The target is a tetratricopeptide repeat protein from Sphingomonas aerolata, or possibly one domain of it. Its site is a mostly helical patch bordered by loops, and the binder is an antibody Fv, made of a heavy-chain and a light-chain variable domain.

Target sequence: MARRASRDHPDRSARAALDGRRSGADRWRAGARPWLERALAQTPADSKARAEVLEKLGRRAEAVKLVETLRSETPHDRSLAALHARLLITQGQPGRARTVLAQ

Starting design: VH: EVQLVESGGGLVQPGGSLRLSCAASGFTISDYWIHWVRQAPGKGLEWVAKINADLNIIYYADSVKGRFTISADTSKNTAYLQMNSLRAEDTAVYYCSRGTARKKSRGLDYWGQGTLVTVSS VL: DIQMTQSPSSLSASVGDRVTITCRASQDIYSYLAWYQQKPGKAPKLLIYSASTLQSGVPSRFSGSRSGTDFTLTISSLQPEDFATYYCQQYGNRRLRTFGQGTKVEIK

Predicted starting complex, target first:
Amino acid sequence: MARRASRDHPDRSARAALDGRRSGADRWRAGARPWLERALAQTPADSKARAEVLEKLGRRAEAVKLVETLRSETPHDRSLAALHARLLITQGQPGRARTVLAQ
Amino acid sequence: EVQLVESGGGLVQPGGSLRLSCAASGFTISDYWIHWVRQAPGKGLEWVAKINADLNIIYYADSVKGRFTISADTSKNTAYLQMNSLRAEDTAVYYCSRGTARKKSRGLDYWGQGTLVTVSS
Amino acid sequence: DIQMTQSPSSLSASVGDRVTITCRASQDIYSYLAWYQQKPGKAPKLLIYSASTLQSGVPSRFSGSRSGTDFTLTISSLQPEDFATYYCQQYGNRRLRTFGQGTKVEIK
Repeated sequence: MARRASRDHPDRSARAALDGRRSGADRWRAGARPWLERALAQTPADSKARAEVLEKLGRRAEAVKLVETLRSETPHDRSLAALHARLLITQGQPGRARTVLAQ
Repeated sequence: EVQLVESGGGLVQPGGSLRLSCAASGFTISDYWIHWVRQAPGKGLEWVAKINADLNIIYYADSVKGRFTISADTSKNTAYLQMNSLRAEDTAVYYCSRGTARKKSRGLDYWGQGTLVTVSS
Repeated sequence: DIQMTQSPSSLSASVGDRVTITCRASQDIYSYLAWYQQKPGKAPKLLIYSASTLQSGVPSRFSGSRSGTDFTLTISSLQPEDFATYYCQQYGNRRLRTFGQGTKVEIK
């Protein structure tokens, strides 16, 4: 039953579009945005995946809010801490990122 | 001043329904988790449900899952607990309380006075 | 599911006594445990969060500690107003909250 996901490949399409570019303008490539919006609609509200999709959509403030909320409920989740730190670095707060990673 | 006021408790027959309200003042409910906790007469505290209204994230205790629905109306700064298919064991004082802010986990720092729900034939 | 085992279920003590109440978690909850005091007919009151941090306005005779999955609430010198039931609550699980069954403290 896995064929529909493999044919659409929303995460692959979004990843390919973003991996080919490192500037903020590249996040708006027409091929990637529709896939990211579909992925957002399908991610659980309480998931790291939703935060990652929000980040890729350039909705960084929403991604930070979600990660902070998830971490307040599971403060020792290392994968959430890594995502939180990445978001903080992107916001120009590397000192805060180091604090998050040091625990 | 932070306040939470529960209302909507009362007497109901088994299988019936009630809707509890938790009116908040002195803070914005979408900035916090809002919890329902109940206490049967002479018994301990039992956590029931919580909601983050800003992100629409909701969790329930197994004992109420499928029967109770927590919700919030941020324009009224009020949370709700819709209780359906009520049973005698749901008889309790129901408290609402303010939980963890998004950035810090600190337990349940403010509580309402409670509202009594009695499920009896 | 995380079970919280609280002991004792009740105790009697005199004013001035050191009182200790324990909770054990069935799995690791790190330091994410709170203690509450509840007096008859009233809502619970938060005393301690993060295992050992005193809530604002709580007297310094209350303290909390952690050793692994064992948590302790201590009242260093029991006062008459400390007659109450005490509950621990875990919040190390994002989805669920669990209370201990409570400890009733009676003043002799």

Residues are numbered sequentially along each chain. On the target, the site centres on a helical stretch from Lys65 to Glu73, with Thr74, Pro75 and His76 in the following loop and Ala45 and Asp46 in another. All structures and effects on binding described here are computed, not measured. Each variant is built on the running best, initially the starting design.

## Variant 1: Heavy-chain 54, 57 and 102

Three heavy-chain substitutions, aspartate 54 to lysine, isoleucine 57 to asparagine and arginine 102 to leucine, together give a large predicted loss. Beforehand, Asp54 in CDR-H2 forms a salt bridge with target Lys65, and Ile57 rests against target Ala45 and Asp46. Arg102 in CDR-H3 meets target Lys65, Thr69 and Ser72.

The variant cannot be placed reliably on the target, so its contacts are unknown. A lysine facing target Lys65 plausibly turns attraction into repulsion, but any of the three could contribute. None is kept.

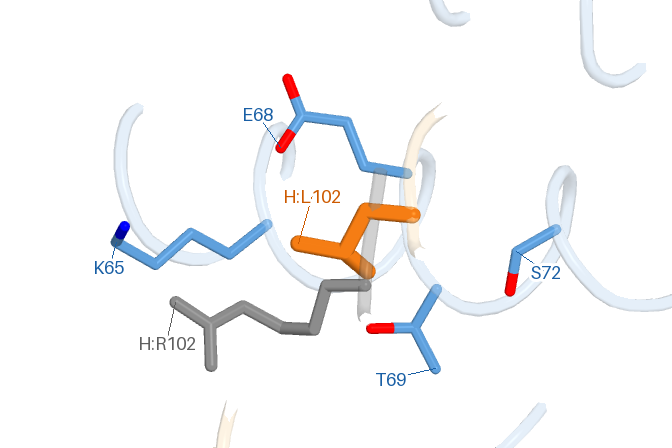
Heavy-chain arginine 102 (gray) to leucine (orange), with target Lys65, Glu68, Thr69 and Ser72 in blue. Here and below, any dashes link polar atoms that lie close in one sampled model; some don't hold up in repeat predictions, and the text doesn't count them.

## Variant 2: Light-chain 91

Light-chain tyrosine 91 to phenylalanine is predicted to be neutral. Either ring at this CDR-L3 position only grazes target Glu73, suggesting that the tyrosine hydroxyl does little for the interface. The starting design remains the running best.

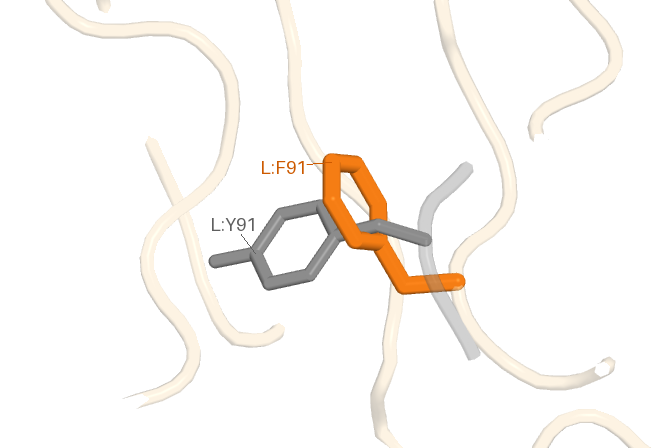
Light-chain tyrosine 91 to phenylalanine, with no target residue near enough to show.

## Variant 3: Three asparagines

Combining heavy-chain lysine 103 to asparagine with light-chain tyrosine 32 to asparagine and glycine 92 to asparagine leaves predicted binding about the same. Heavy-chain position 103 stops packing against target Glu68, light-chain position 32 gives up most of its contact with target Pro75 and His76, and light-chain position 92 stays marginal.

Meanwhile, heavy-chain Leu55, Lys104 and Ser105 pick up contacts along the target helix, which may offset the losses. The substitutions are set aside.

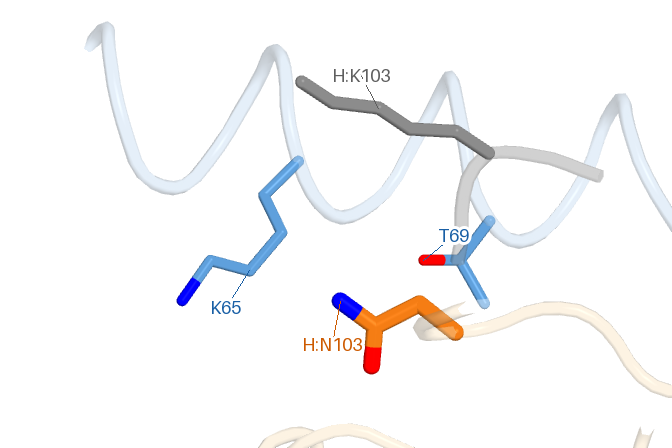
Heavy-chain lysine 103 to asparagine near target Lys65 and Thr69, with the old binder overlaid on the new pose.

## Variant 4: Heavy-chain 104

Heavy-chain lysine 104 to proline is predicted to boost binding. Both residues merely brush target Ser72, so direct contact does not explain the result. Elsewhere, target Ser72 gains a hydrogen bond from heavy-chain Trp33 and a backbone-to-backbone one with heavy-chain Ser105, while heavy-chain Lys103 stops packing against target Glu68.

Proline restricts the backbone and may hold CDR-H3 in a shape that suits the helix. This variant becomes the running best.

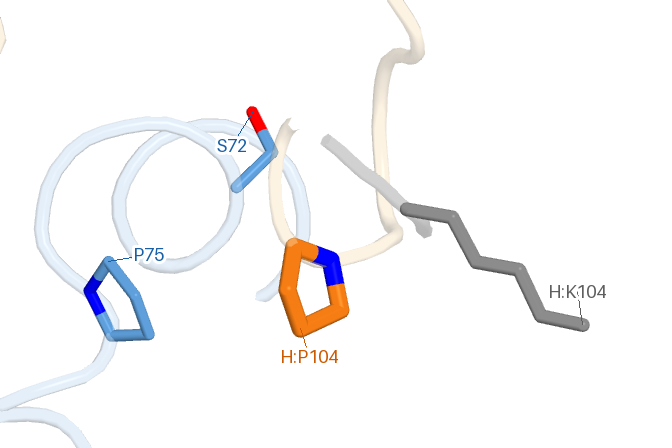
Heavy-chain lysine 104 to proline, with target Ser72 and Pro75.

## Variant 5: Heavy-chain 105

With heavy-chain serine 105 to asparagine, predicted binding is essentially unchanged. This CDR-H3 position trades its backbone hydrogen bond with target Ser72 for a hydrogen bond to target Glu73. Target Ser72 also swaps heavy-chain Trp33 for heavy-chain Ala101 as a partner. The exchange appears roughly even, and serine stays.

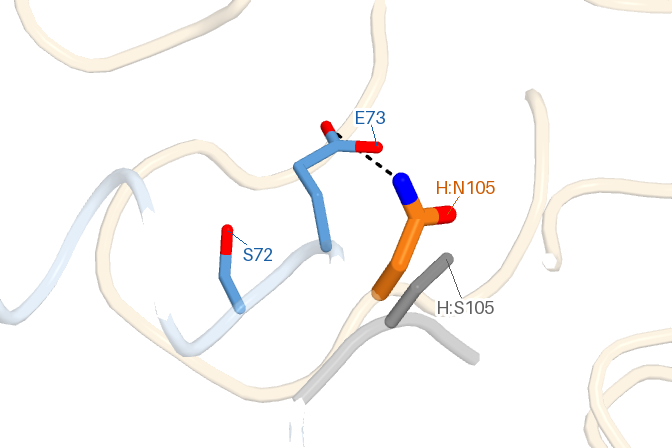
Heavy-chain serine 105 to asparagine, with target Ser72 and Glu73.

## Variant 6: Light-chain 32

Light-chain tyrosine 32 to arginine, in CDR-L1, is predicted to be neutral. The tyrosine lies against target Pro75 and His76 and hydrogen-bonds to the latter's backbone. Arginine keeps the proline contact, leans on target Glu73 and bonds to the backbone of target Ser72 and Glu73.

Its guanidinium group suits the carbonyls exposed at a helix end, but here it seems only to replace what tyrosine supplies. The running best is unchanged.

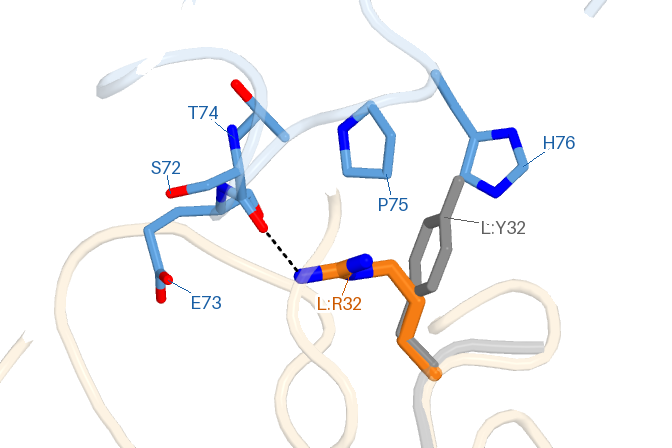
Light-chain tyrosine 32 to arginine, with target residues Ser72 through His76.

## Variant 7: Heavy-chain 101, light-chain 32 and 93

Heavy-chain alanine 101 to valine, with light-chain tyrosine 32 to aspartate and asparagine 93 to threonine, makes a poorer predicted binder. The valine adds contacts with target Thr69 and Ser72, but heavy-chain Trp33 and Ser105 lose their hydrogen bonds to that serine. The aspartate scarcely reaches target Pro75 and loses His76, while the threonine remains peripheral.

Lost packing, disturbed hydrogen bonds or a negative charge near target Glu73 could each be responsible. Nothing is carried forward.

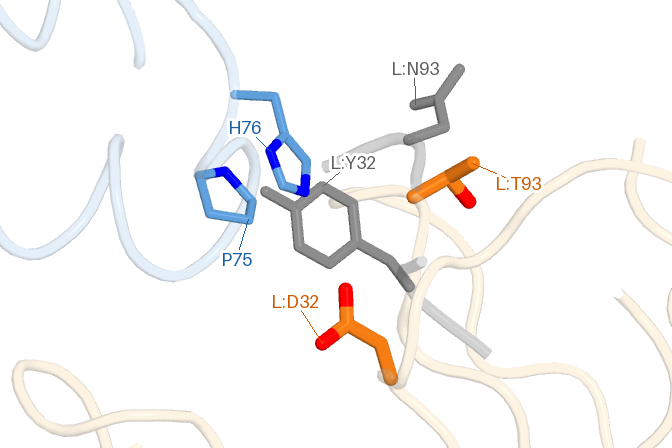
Light-chain tyrosine 32 to aspartate and asparagine 93 to threonine, with target Pro75 and His76.

## Variant 8: Heavy-chain 33

Changing heavy-chain tryptophan 33 to phenylalanine in CDR-H1 has little effect on predicted binding. The smaller ring still sits against target Thr69 and Glu73 but cannot make tryptophan's hydrogen bonds to target Ser72 and Glu73. Aromatic packing may be the main job here, or new backbone hydrogen bonds from heavy-chain Ala101 may compensate. Tryptophan is retained.

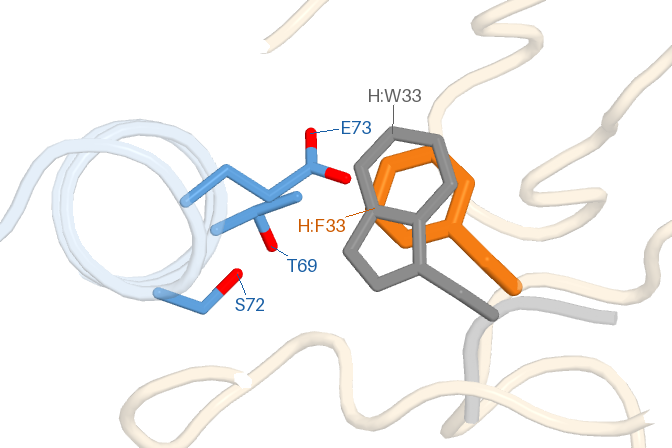
Heavy-chain tryptophan 33 to phenylalanine, with target Thr69, Ser72 and Glu73.

## Variant 9: Light-chain 30

Light-chain tyrosine 30 to serine is predicted to diminish binding. The CDR-L1 tyrosine rests against target His76, whereas serine makes no lasting contact with the target. A broad ring probably covers the histidine in a way that a short side chain cannot. The substitution is dropped.

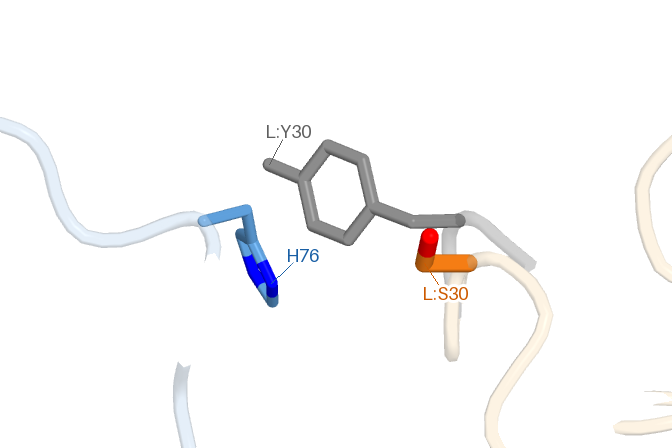
Light-chain tyrosine 30 to serine, with target His76.

## Variant 10: Heavy-chain 54

Heavy-chain aspartate 54 to tyrosine is predicted to be strongly deleterious. Tyrosine still touches target Lys65, but the salt bridge is gone, and the positive charge of heavy-chain Arg102 now lies close to that lysine. This single substitution suggests that the negative charge matters and packing alone cannot replace it. Aspartate stays.

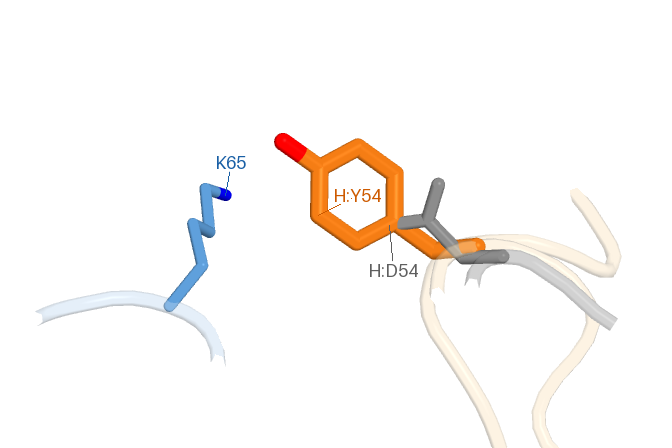
Heavy-chain aspartate 54 to tyrosine, with target Lys65.

## Variant 11: Heavy-chain 55 and 59, light-chain 32

Heavy-chain leucine 55 to glycine and tyrosine 59 to arginine, together with light-chain tyrosine 32 to aspartate, produce a much poorer predicted binder. In the running best, the leucine covers target Lys65, Leu66 and Thr69, the heavy-chain tyrosine hydrogen-bonds to target Asp46, and the light-chain tyrosine meets target Pro75 and His76.

No dependable arrangement of the complex emerges for the variant. Changing three packing residues at once may be too disruptive, though their effects cannot be separated. The running best stands.

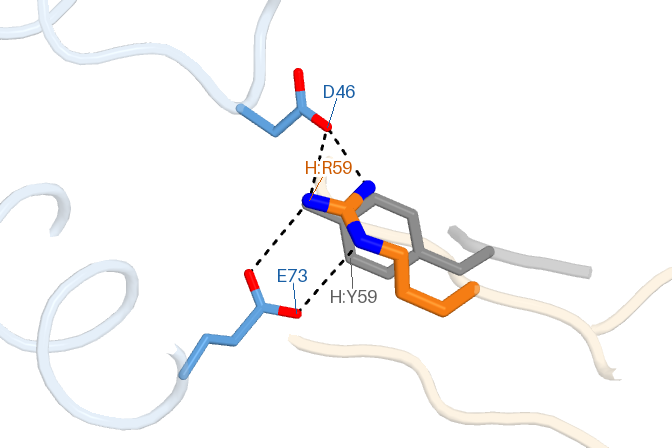
Heavy-chain tyrosine 59 to arginine, with target Asp46 and Glu73.

## Variant 12: Heavy-chain 52

With heavy-chain asparagine 52 to valine, the modelled interface improves. The CDR-H2 asparagine hardly meets target Thr69, while valine packs against it, plausibly because a small nonpolar side chain suits threonine's methyl group.

Heavy-chain Ala101 and Arg102 also gain hydrogen bonds to that threonine, although some packing against target Asp46 and Glu68 is lost. Valine joins the proline in the running best.

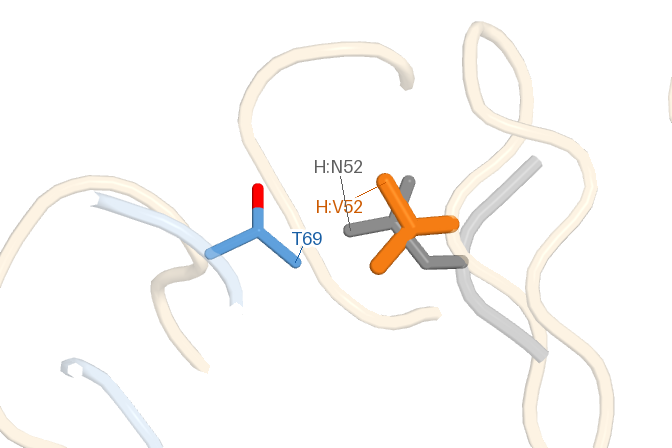
Heavy-chain asparagine 52 to valine, with target Thr69.

## Variant 13: Heavy-chain 105, light-chain 30 and 97

Heavy-chain serine 105 to leucine, plus light-chain tyrosine 30 to threonine and arginine 97 to leucine, brings a predicted loss. At heavy-chain position 105, packing replaces the backbone hydrogen bond with target Ser72. The light-chain threonine loses target His76, and the CDR-L3 leucine cannot make arginine's salt bridge with target Glu73. Heavy-chain Trp33 sheds its hydrogen bonds too.

The result fits the earlier cost of removing light-chain Tyr30, but no single cause is isolated. All three are discarded.

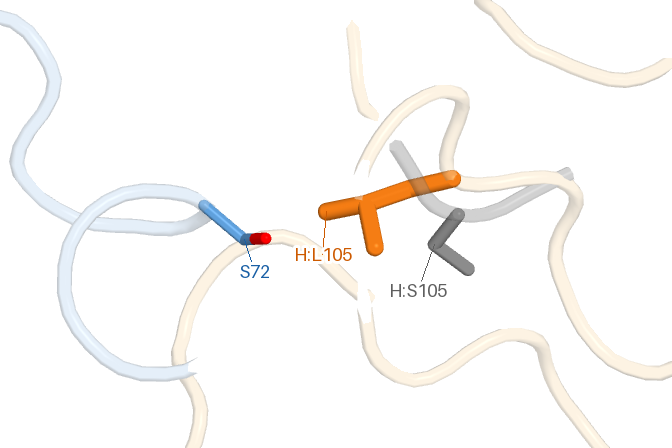
Heavy-chain serine 105 to leucine near target Ser72, with the old binder overlaid on the new pose.

## Variant 14: Heavy-chain 30, light-chain 32 and 97

Heavy-chain serine 30 to asparagine, with light-chain tyrosine 32 to arginine and arginine 97 to lysine, is predicted to be beneficial. The CDR-H1 asparagine just reaches target Lys65, where serine has no stable contact. The new arginine keeps tyrosine's packing against target Pro75 and adds a hydrogen bond to the backbone of target Ser72. The lysine preserves the salt bridge with target Glu73.

Nearby, light-chain Arg94 gains a hydrogen bond to target Thr74 and loses a salt bridge with target Asp46. Light-chain Arg32 alone is predicted to be neutral in an earlier background, so credit belongs to the combination. All three are carried forward.

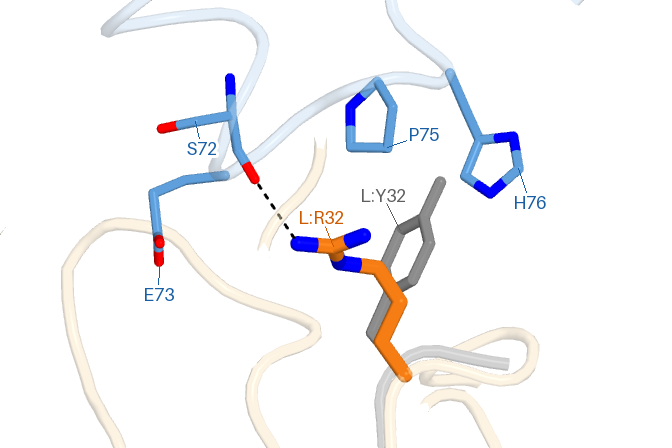
Light-chain tyrosine 32 to arginine, with target Ser72, Glu73, Pro75 and His76.

## Variant 15: Heavy-chain 55 and 59, light-chain 94

After heavy-chain leucine 55 to tyrosine and tyrosine 59 to leucine, plus light-chain arginine 94 to serine, the modelled interface deteriorates sharply. The new tyrosine keeps target Lys65 but loses Leu66 and Thr69. The new leucine cannot hydrogen-bond to target Asp46 and barely reaches it. Serine gives up arginine's packing against target Leu70 and Glu73 and its bond to Thr74.

Contact thins in three places, and any of them might explain the result. The variant is not kept.

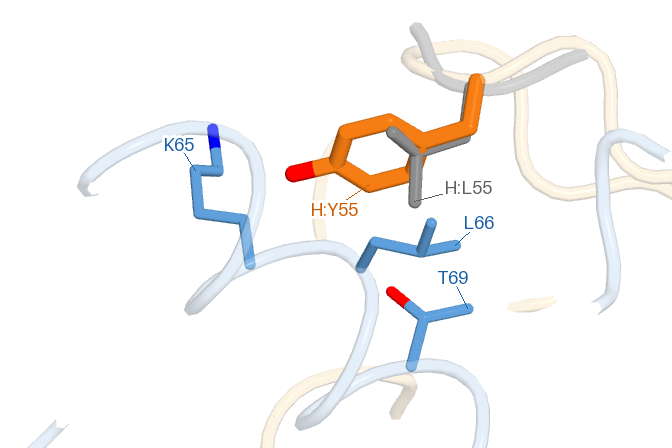
Heavy-chain leucine 55 to tyrosine, with target Lys65, Leu66 and Thr69.

## What this target wants

The overall best is variant 14, a far better predicted binder than the start, with an interface modelled at moderate confidence. Its new residues are heavy-chain Asn30, Val52 and Pro104, and light-chain Arg32 and Lys97.

Final design: VH: EVQLVESGGGLVQPGGSLRLSCAASGFTINDYWIHWVRQAPGKGLEWVAKIVADLNIIYYADSVKGRFTISADTSKNTAYLQMNSLRAEDTAVYYCSRGTARKPSRGLDYWGQGTLVTVSS VL: DIQMTQSPSSLSASVGDRVTITCRASQDIYSRLAWYQQKPGKAPKLLIYSASTLQSGVPSRFSGSRSGTDFTLTISSLQPEDFATYYCQQYGNRRLKTFGQGTKVEIK

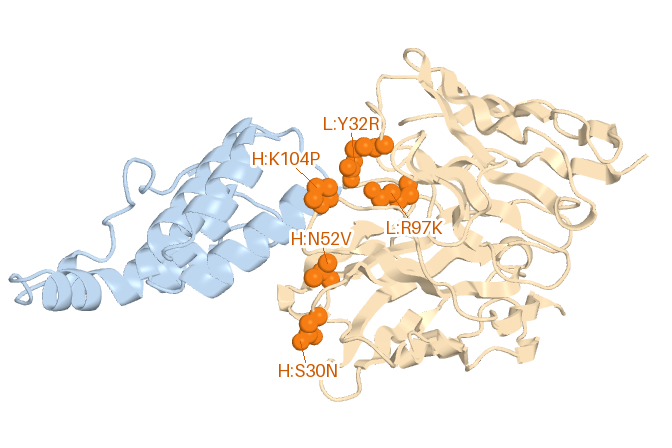
The final complex, with the target in pale blue, the binder in pale orange and side chains that differ from the start as orange spheres.

The predictions favor complementary charges along the target helix: an acidic residue at heavy-chain 54 for target Lys65 and, on less direct evidence, basic residues at heavy-chain 50 and light-chain 97 for target Glu73. Between them, they favor nonpolar packing around target Thr69, supplied by heavy-chain Val52, Leu55 and an aromatic ring at position 33. Proline at heavy-chain 104 appears to support hydrogen bonding to target Ser72.

At the edges, the favored design keeps light-chain Tyr30 against target His76 and a large side chain at light-chain 32 against target Pro75. It also retains heavy-chain Ile57 and Tyr59 by target Asp46, and light-chain Arg94 by target Leu70, though these are only changed in combinations.

The predictions argue most clearly against removing the charge of heavy-chain Asp54 or the ring of light-chain Tyr30. More tentatively, they disfavor aspartate at light-chain 32, an uncharged residue at light-chain 97, and replacing heavy-chain Leu55 and Tyr59 together.